# Tracing side-chain replacements in a nanobody against a DUF1652 protein

The target was a DUF1652 domain-containing protein from the Pseudomonas syringae group.

Target sequence: MYSKPDLQRVLETAFLPSRCECVIAGETFSVKLFNPESGDIELYVTGMPLSDLASSRSIAHLVLSLREQRDLMAKMELSMRRLA

Starting nanobody, numbered sequentially rather than by an antibody scheme: QVQLQESGGGLVQPGGSLRLSCAASGSDISDANIGWYRQAPGKQREPVAISLSSGGTDYAEPVKGRFTISRDNAQNKVYLQMNSLKPEDTAVYYCWLADPSSRQISWGQGTQVTVSS

Structure prediction before any mutation:
Amino acid sequence: MYSKPDLQRVLETAFLPSRCECVIAGETFSVKLFNPESGDIELYVTGMPLSDLASSRSIAHLVLSLREQRDLMAKMELSMRRLA
Amino acid sequence: QVQLQESGGGLVQPGGSLRLSCAASGSDISDANIGWYRQAPGKQREPVAISLSSGGTDYAEPVKGRFTISRDNAQNKVYLQMNSLKPEDTAVYYCWLADPSSRQISWGQGTQVTVSS
Repeated sequence: MYSKPDLQRVLETAFLPSRCECVIAGETFSVKLFNPESGDIELYVTGMPLSDLASSRSIAHLVLSLREQRDLMAKMELSMRRLA
Repeated sequence: QVQLQESGGGLVQPGGSLRLSCAASGSDISDANIGWYRQAPGKQREPVAISLSSGGTDYAEPVKGRFTISRDNAQNKVYLQMNSLKPEDTAVYYCWLADPSSRQISWGQGTQVTVSS
């Protein structure tokens, strides 16, 4: 089981050079990725289930999922038109 | 903060229909892209349908012609009408909202749809 500081460290390593803020609240968690130079938000995902944090395997899937969501946000209309 | 609440799932026979609803709060859906993903047991979440704030819609190939997404901006809700349901449509269906201005993605908790004889 991962602590909040360990989770933030893993996510920041996976998303360099972005910085990460993680919040765990109740049954869900959120992740905010942002550009450290500008402070601009690159991706902010909320409502994710705590089961995503249960093991190193589930966190690896979370990292892949977050990369997909970041790419989707960056290419919103083109990606959604092709995928949907 | 943005919250999404799905409803309308259930058990239905093959060939049947269901209508899913998603109520949003904390964001005006008229300014957002909003839609549906689904996740079958043991599989990754996959997109199903999206309604763009610009007015466009799009669908995943397996559901084209059978599913229809629609909005009610006055009630801040989005719907998924699912017709001609097949067993392979069995999944948890998640409402999903993307707000380009805040770069925020929000997920609902999901509603179970089971298509079985």

Every effect reported here came from a computed assessment of a predicted complex, so neither structures nor outcomes were measured.

## Step 1: G56Y

The first replacement put a tyrosine in place of the binder's Gly56, a CDR2 residue with no lasting contact with the target. In the model, G56Y appeared to leave the binder worse at binding, so the starting design remained the template, the best design so far.

The variant could not be placed on the target with confidence, so no contacts explained the result.

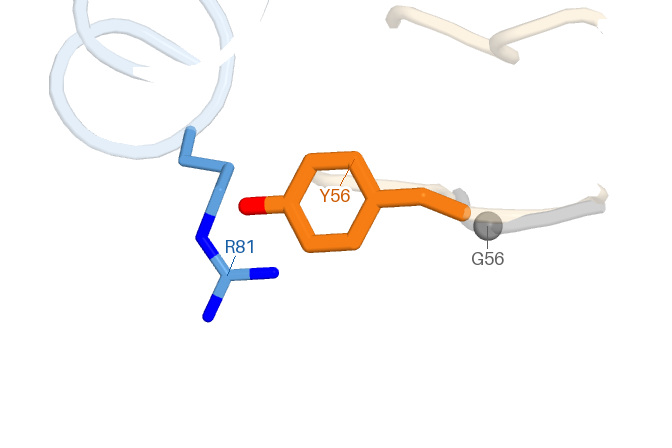
G56Y laid onto the earlier design's pose near target Arg81, with the old side chain in gray, the new one in orange and the target in blue. Only one of the repeated predictions is pictured each time, with dashes for its possible hydrogen bonds; only those that persist from model to model count as bonds in the text.

## Step 2: R103D

Binder Arg103, in CDR3, rested against target Ile41 and Glu42 and hydrogen-bonded to Tyr44, backbone to backbone. With R103D included, the binder was predicted to underperform the template, and the replacement was dropped.

No reliable pose emerged. One possible reason was that a negative aspartate, unlike the positive arginine, would be repelled by target Glu42.

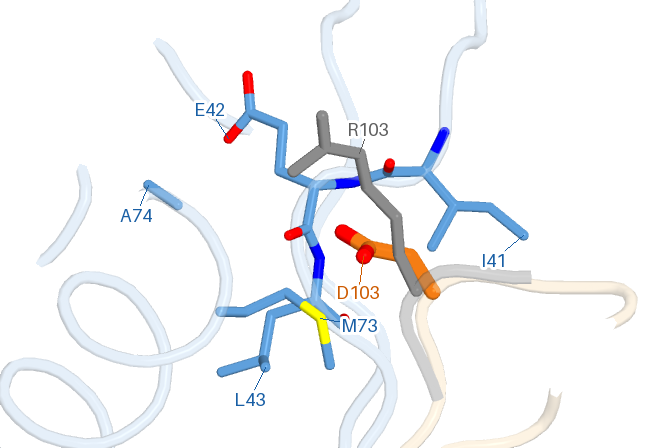
R103D superimposed on the earlier design's pose, with target Ile41, Glu42, Leu43, Met73 and Ala74.

## Step 3: S102D

S102D placed an acid at the neighbouring CDR3 position, where serine only grazed target Ile41. The modelled interface was plausibly less stable afterwards, and the template stayed as it was.

Again the pose was too uncertain to read. Target Ile41 lies between Asp40 and Glu42 in the sequence, so extra negative charge may have been unwelcome nearby.

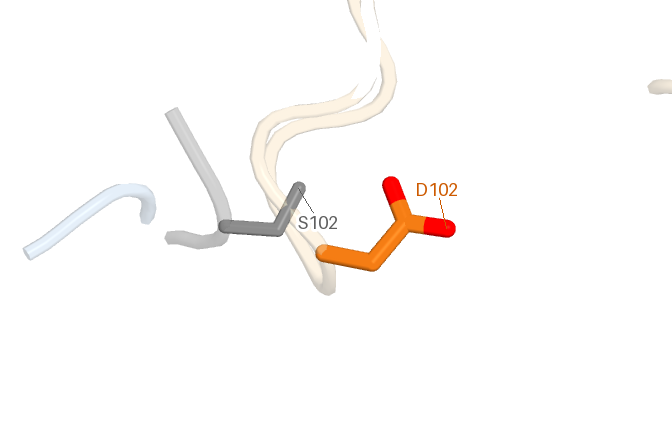
S102D, with no target residue close enough to be drawn.

## Step 4: S102K

S102K exchanged the same serine, with its faint touch on target Ile41, for a long, positively charged lysine. In this variant, the predicted bond with the target was far stronger than in the template, and it became the new template.

Lys102 also merely brushed Ile41, so direct contacts did not account for the gain. The opposite results for aspartate and lysine suggested an electrostatic preference for positive charge near this acidic stretch of the target. Charges can act over a distance without forming a salt bridge.

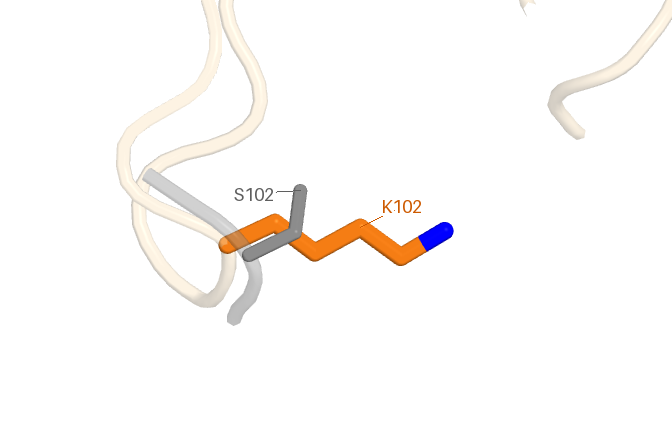
S102K, with no target residue within drawing range.

## Step 5: I105T

Binder Ile105, in CDR3, paired its backbone with target Tyr44 and Thr46 while its side chain lay against Val45, Gln69 and Met73. In the model, I105T appeared to leave the binder far worse at binding, so isoleucine was retained.

Thr105 preserved the backbone pairing and added a hydrogen bond to Gln69, but the packing disappeared. The smaller, more polar side chain probably failed to fill the space between the target's strand and helix. A new hydrogen bond often repays little of such a loss, since its partners must first give up bonds to water.

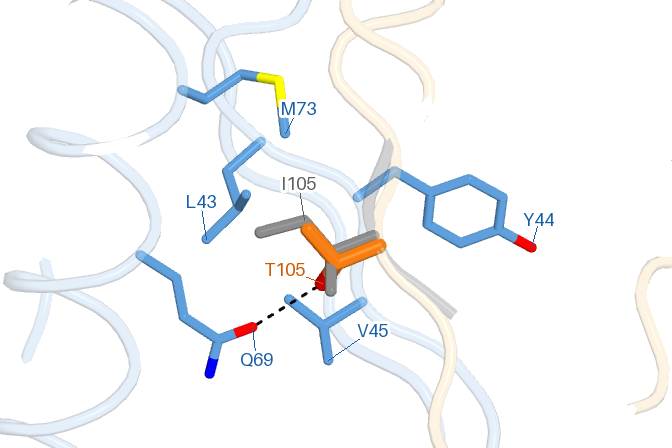
I105T with target Leu43, Tyr44, Val45, Gln69 and Met73.

## Step 6: S106L

S106L introduced a bulky, nonpolar side chain where the binder's CDR3 serine had hydrogen-bonded to target Thr46. As long as it carried this replacement, the binder was expected to fall far short of the template, which was kept.

Leu106 leaned on Thr46, but the hydrogen bond was gone. Nonpolar contact was apparently a poor substitute for a small hydroxyl-bearing residue beside this polar partner.

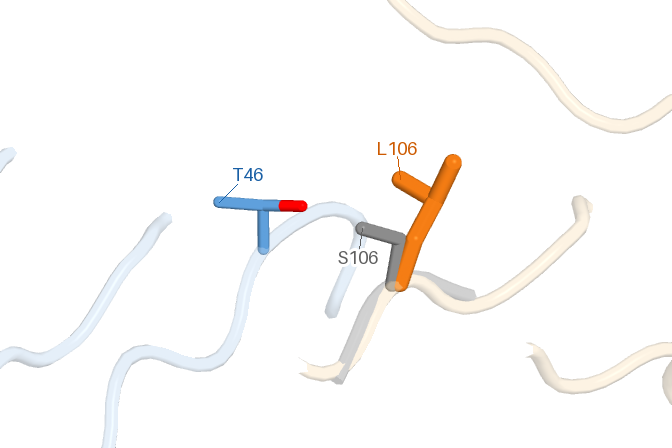
S106L beside target Thr46.

## Step 7: P100E and S106K

Two CDR3 replacements came together: P100E removed a proline that sat against target Met73 and Met76, and S106K removed the serine bonded to target Thr46. The predicted interface was plausibly far less stable, and neither was carried forward.

The variant had no trustworthy pose, and the blame could not be divided. Glutamate may have suited the methionines poorly or loosened a loop that proline stiffened, while lysine lacked the serine's hydroxyl.

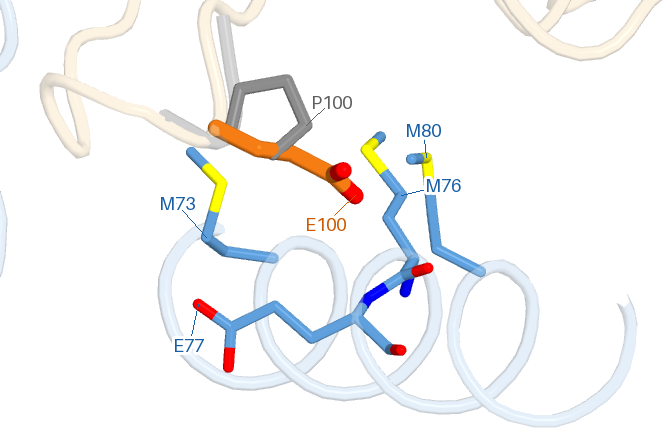
P100E with target Met73, Met76, Glu77 and Met80.

## Step 8: L52F and G56Y

L52F and G56Y added aromatic rings to CDR2, where neither Leu52 nor Gly56 had consistently touched the target. In this variant, the computed bond with the target was far stronger than in the template. Both replacements joined S102K in the new template.

Phe52 just reached target Met76, and Tyr56 found no regular partner. Elsewhere, binder Arg103 gained a hydrogen bond to the backbone of target Ile41 and contact with Met73, so the benefit may have come partly from a better-seated CDR3. G56Y alone had fared worse in step 1, but on a different template, and L52F was not tested alone. The credit therefore belonged to the pair.

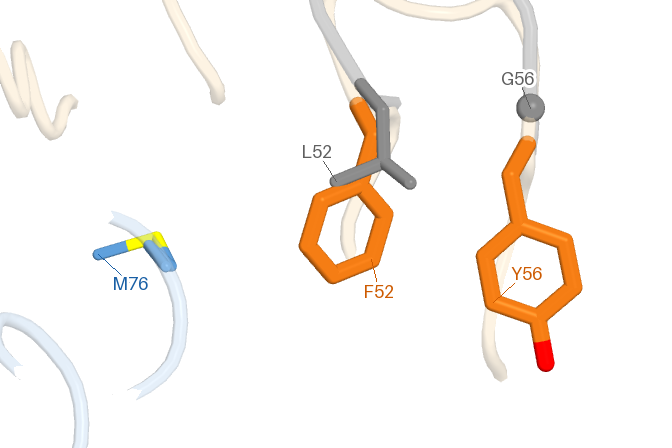
L52F and G56Y with target Met76.

## Step 9: N33H

Binder Asn33, in CDR1, lay against target Met76, and N33H gave it a larger, ring-shaped side chain. In the model, this appeared to leave the binder worse at binding, so asparagine stayed.

His33 touched both Met76 and Met80, but binder Arg103 lost its bond to the target's Ile41 backbone and its contact with Met73. The ring may have nudged the binder enough to weaken the more distant interactions, a cost that inspecting only the replaced residue would have missed.

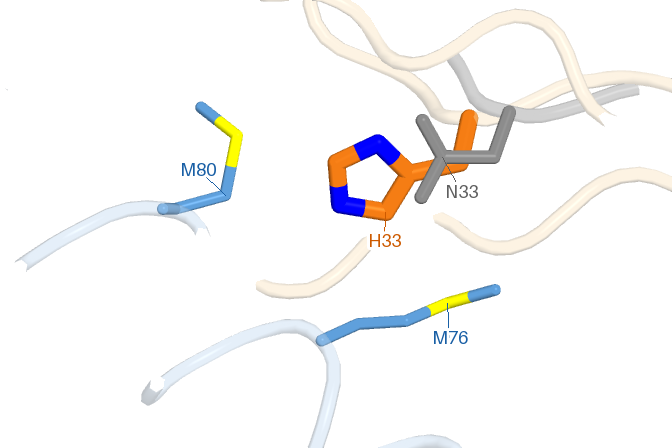
N33H with target Met76 and Met80.

## Step 10: P100R

P100R replaced the CDR3 proline, which in this template nestled against target Met76 and Met80. With arginine there, the binder was predicted to underperform the template by a wide margin, and the variant was set aside.

Arg100 contacted Met76 and Glu77 but not Met80, and binder Arg103 lost the same interactions as in step 9. A compact, rigid proline probably fitted this methionine-rich surface and supported the loop better. The benefit of adding positive charge at position 102 did not extend here.

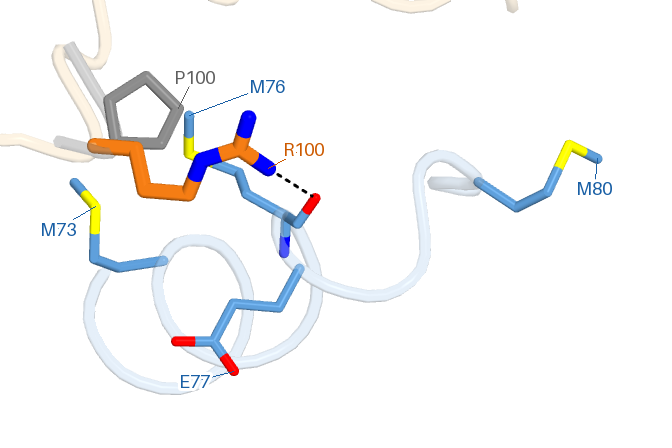
P100R with target Met73, Met76, Glu77 and Met80.

## Step 11: R103N and S106A

R103N and S106A shortened two CDR3 side chains. Binder Arg103 had bonded to the backbones of target Ile41 and Tyr44, touched Ile41, Glu42 and Met73, and formed a salt bridge with Glu77, although the like-charged Arg81 lay close. Binder Ser106 had bonded to target Thr46. The modelled interface after both replacements was plausibly less stable, leaving the template unchanged.

Asn103 kept the hydrogen bonds and the Glu42 contact, but lost the salt bridge and the packing against Ile41 and Met73. Ala106 hardly reached Thr46. Either set of losses could have caused the decline.

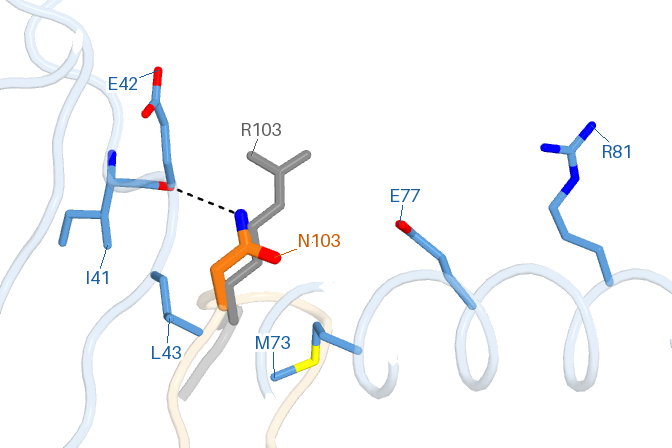
R103N with target Ile41, Glu42, Leu43, Met73, Glu77 and Arg81.

## Step 12: S106T

S106T added a methyl group to the binder side chain that hydrogen-bonded to target Thr46. In this variant, predicted binding was about as strong as in the template, which kept its serine.

Thr106 maintained the hydrogen bond. It was the only replacement tried here that preserved a hydroxyl, supporting the inference that this group mattered and that the extra methyl added little.

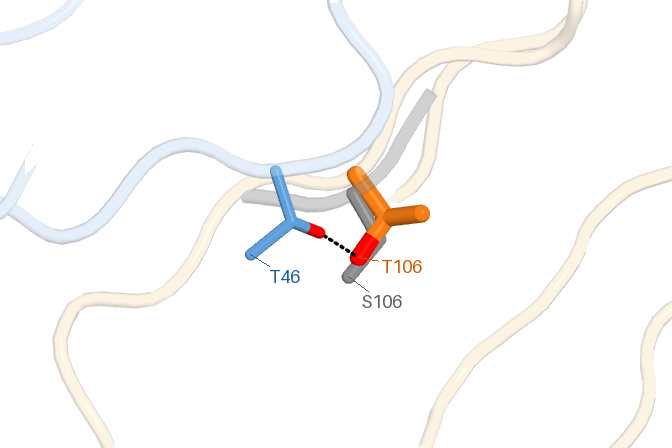
S106T beside target Thr46.

## Step 13: N33T and R103Q

N33T altered the CDR1 residue touching target Met76, while R103Q removed the charge from the CDR3 residue that spanned target Ile41, Glu42, Met73 and Glu77. In the model, the pair appeared to leave the binder far worse at binding, and both were discarded.

Thr33 still touched Met76. Gln103 kept its Ile41 packing and Tyr44 backbone pairing, but lost the bond to the Ile41 backbone and the contacts with Glu42 and Met73. A hydrogen bond to Glu77 replaced the salt bridge. The visible losses centred on position 103, though a cost from N33T could not be excluded.

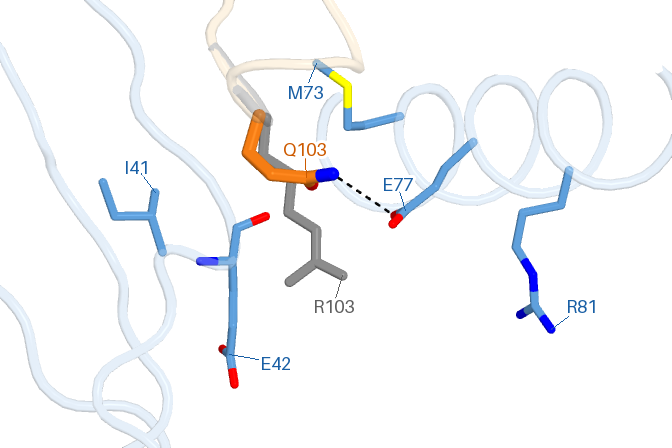
R103Q with target Ile41, Glu42, Met73, Glu77 and Arg81.

## Step 14: W96S

Binder Trp96, at the base of CDR3, rested on target Leu72, and W96S exchanged its large ring system for a small polar group. With this replacement, the binder was expected to trail far behind the template, so it was not adopted.

Ser96 made no persistent target contact, and the binder shifted. Binder Asn33 left target Met76, while binder Arg103 and Trp107 lost their hydrogen bonds to target Ile41 and Gln69, respectively. Removing so much nonpolar bulk probably took away support for the surrounding interface.

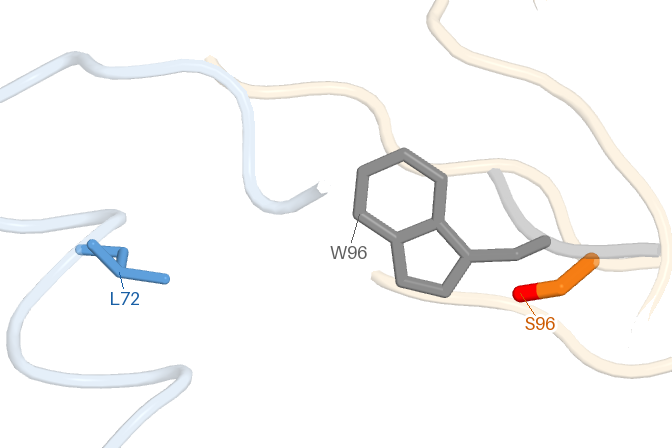
W96S beside target Leu72.

## Step 15: R103L

R103L made binder position 103 nonpolar, where arginine had combined packing with polar links to target Ile41 and Glu77. The resulting interface was plausibly far less stable in the prediction, and arginine was retained.

Leu103 still lay against target Ile41, Glu42 and Met73 and paired with the Tyr44 backbone. The Glu77 salt bridge and the bond to the Ile41 backbone were missing. This single replacement gave the clearest sign that arginine's charged, hydrogen-bonding tip supplied something that packing could not.

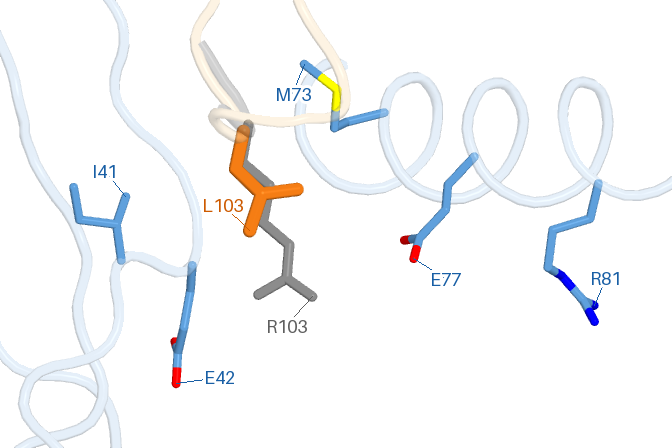
R103L with target Ile41, Glu42, Met73, Glu77 and Arg81.

## Step 16: W96M

W96M replaced the binder tryptophan resting on target Leu72 with a slimmer, flexible, nonpolar side chain. In this variant, the predicted bond with the target was stronger than in the template, and the replacement was kept.

Met96 only skimmed Leu72, so direct contact did not explain the improvement. Taken with the serine result, it suggested that the position needed some hydrophobic bulk, which methionine may have supplied with an easier fit.

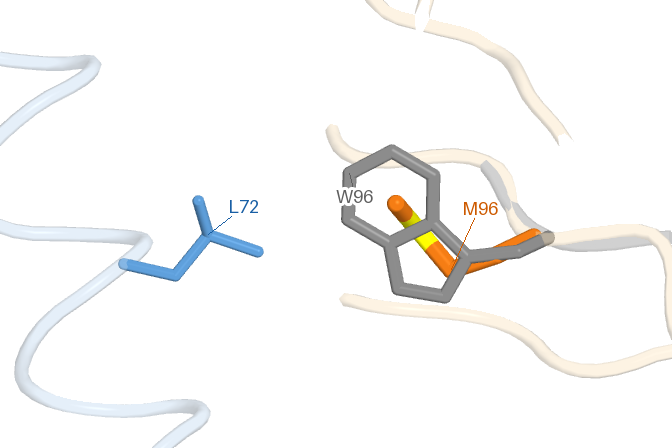
W96M beside target Leu72.

## The final design and what the target wanted

The best design came from step 16 and carried L52F, G56Y, W96M and S102K. It was predicted to bind far better than the starting nanobody, with a confidently modelled interface.

Final sequence: QVQLQESGGGLVQPGGSLRLSCAASGSDISDANIGWYRQAPGKQREPVAISFSSGYTDYAEPVKGRFTISRDNAQNKVYLQMNSLKPEDTAVYYCMLADPSKRQISWGQGTQVTVSS

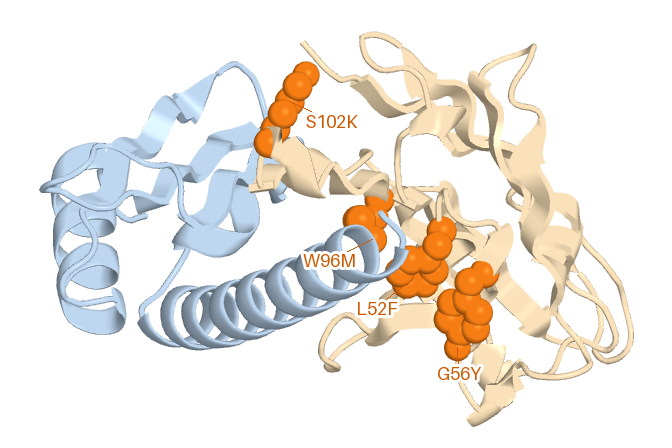
The final complex, with the target in pale blue, the binder in pale orange and side chains that differ from the start as orange spheres.

The predictions favored a binder that paired the backbone of Arg103, Ile105 and framework Trp107 with the target strand at Tyr44 and Thr46, while side chains reached the adjacent helix. Position 103 did best with arginine, linking the target's Ile41 backbone to Glu77. Position 105 preferred hydrophobic isoleucine against target Gln69 and Met73, and position 106 a small hydroxyl residue, serine or threonine, facing target Thr46.

Around target Met76, the favored binder presented Asn33, Phe52, Ala98 and a compact Pro100, with Phe52 tested only alongside Tyr56. Methionine at 96 and lysine at 102 were also preferred despite little direct contact.

The predictions argued against acids at binder positions 102 and 103, charged residues at 100, histidine at 33, small polar residues at 96 and 105, and giving up the charge at 103 or the hydroxyl at 106.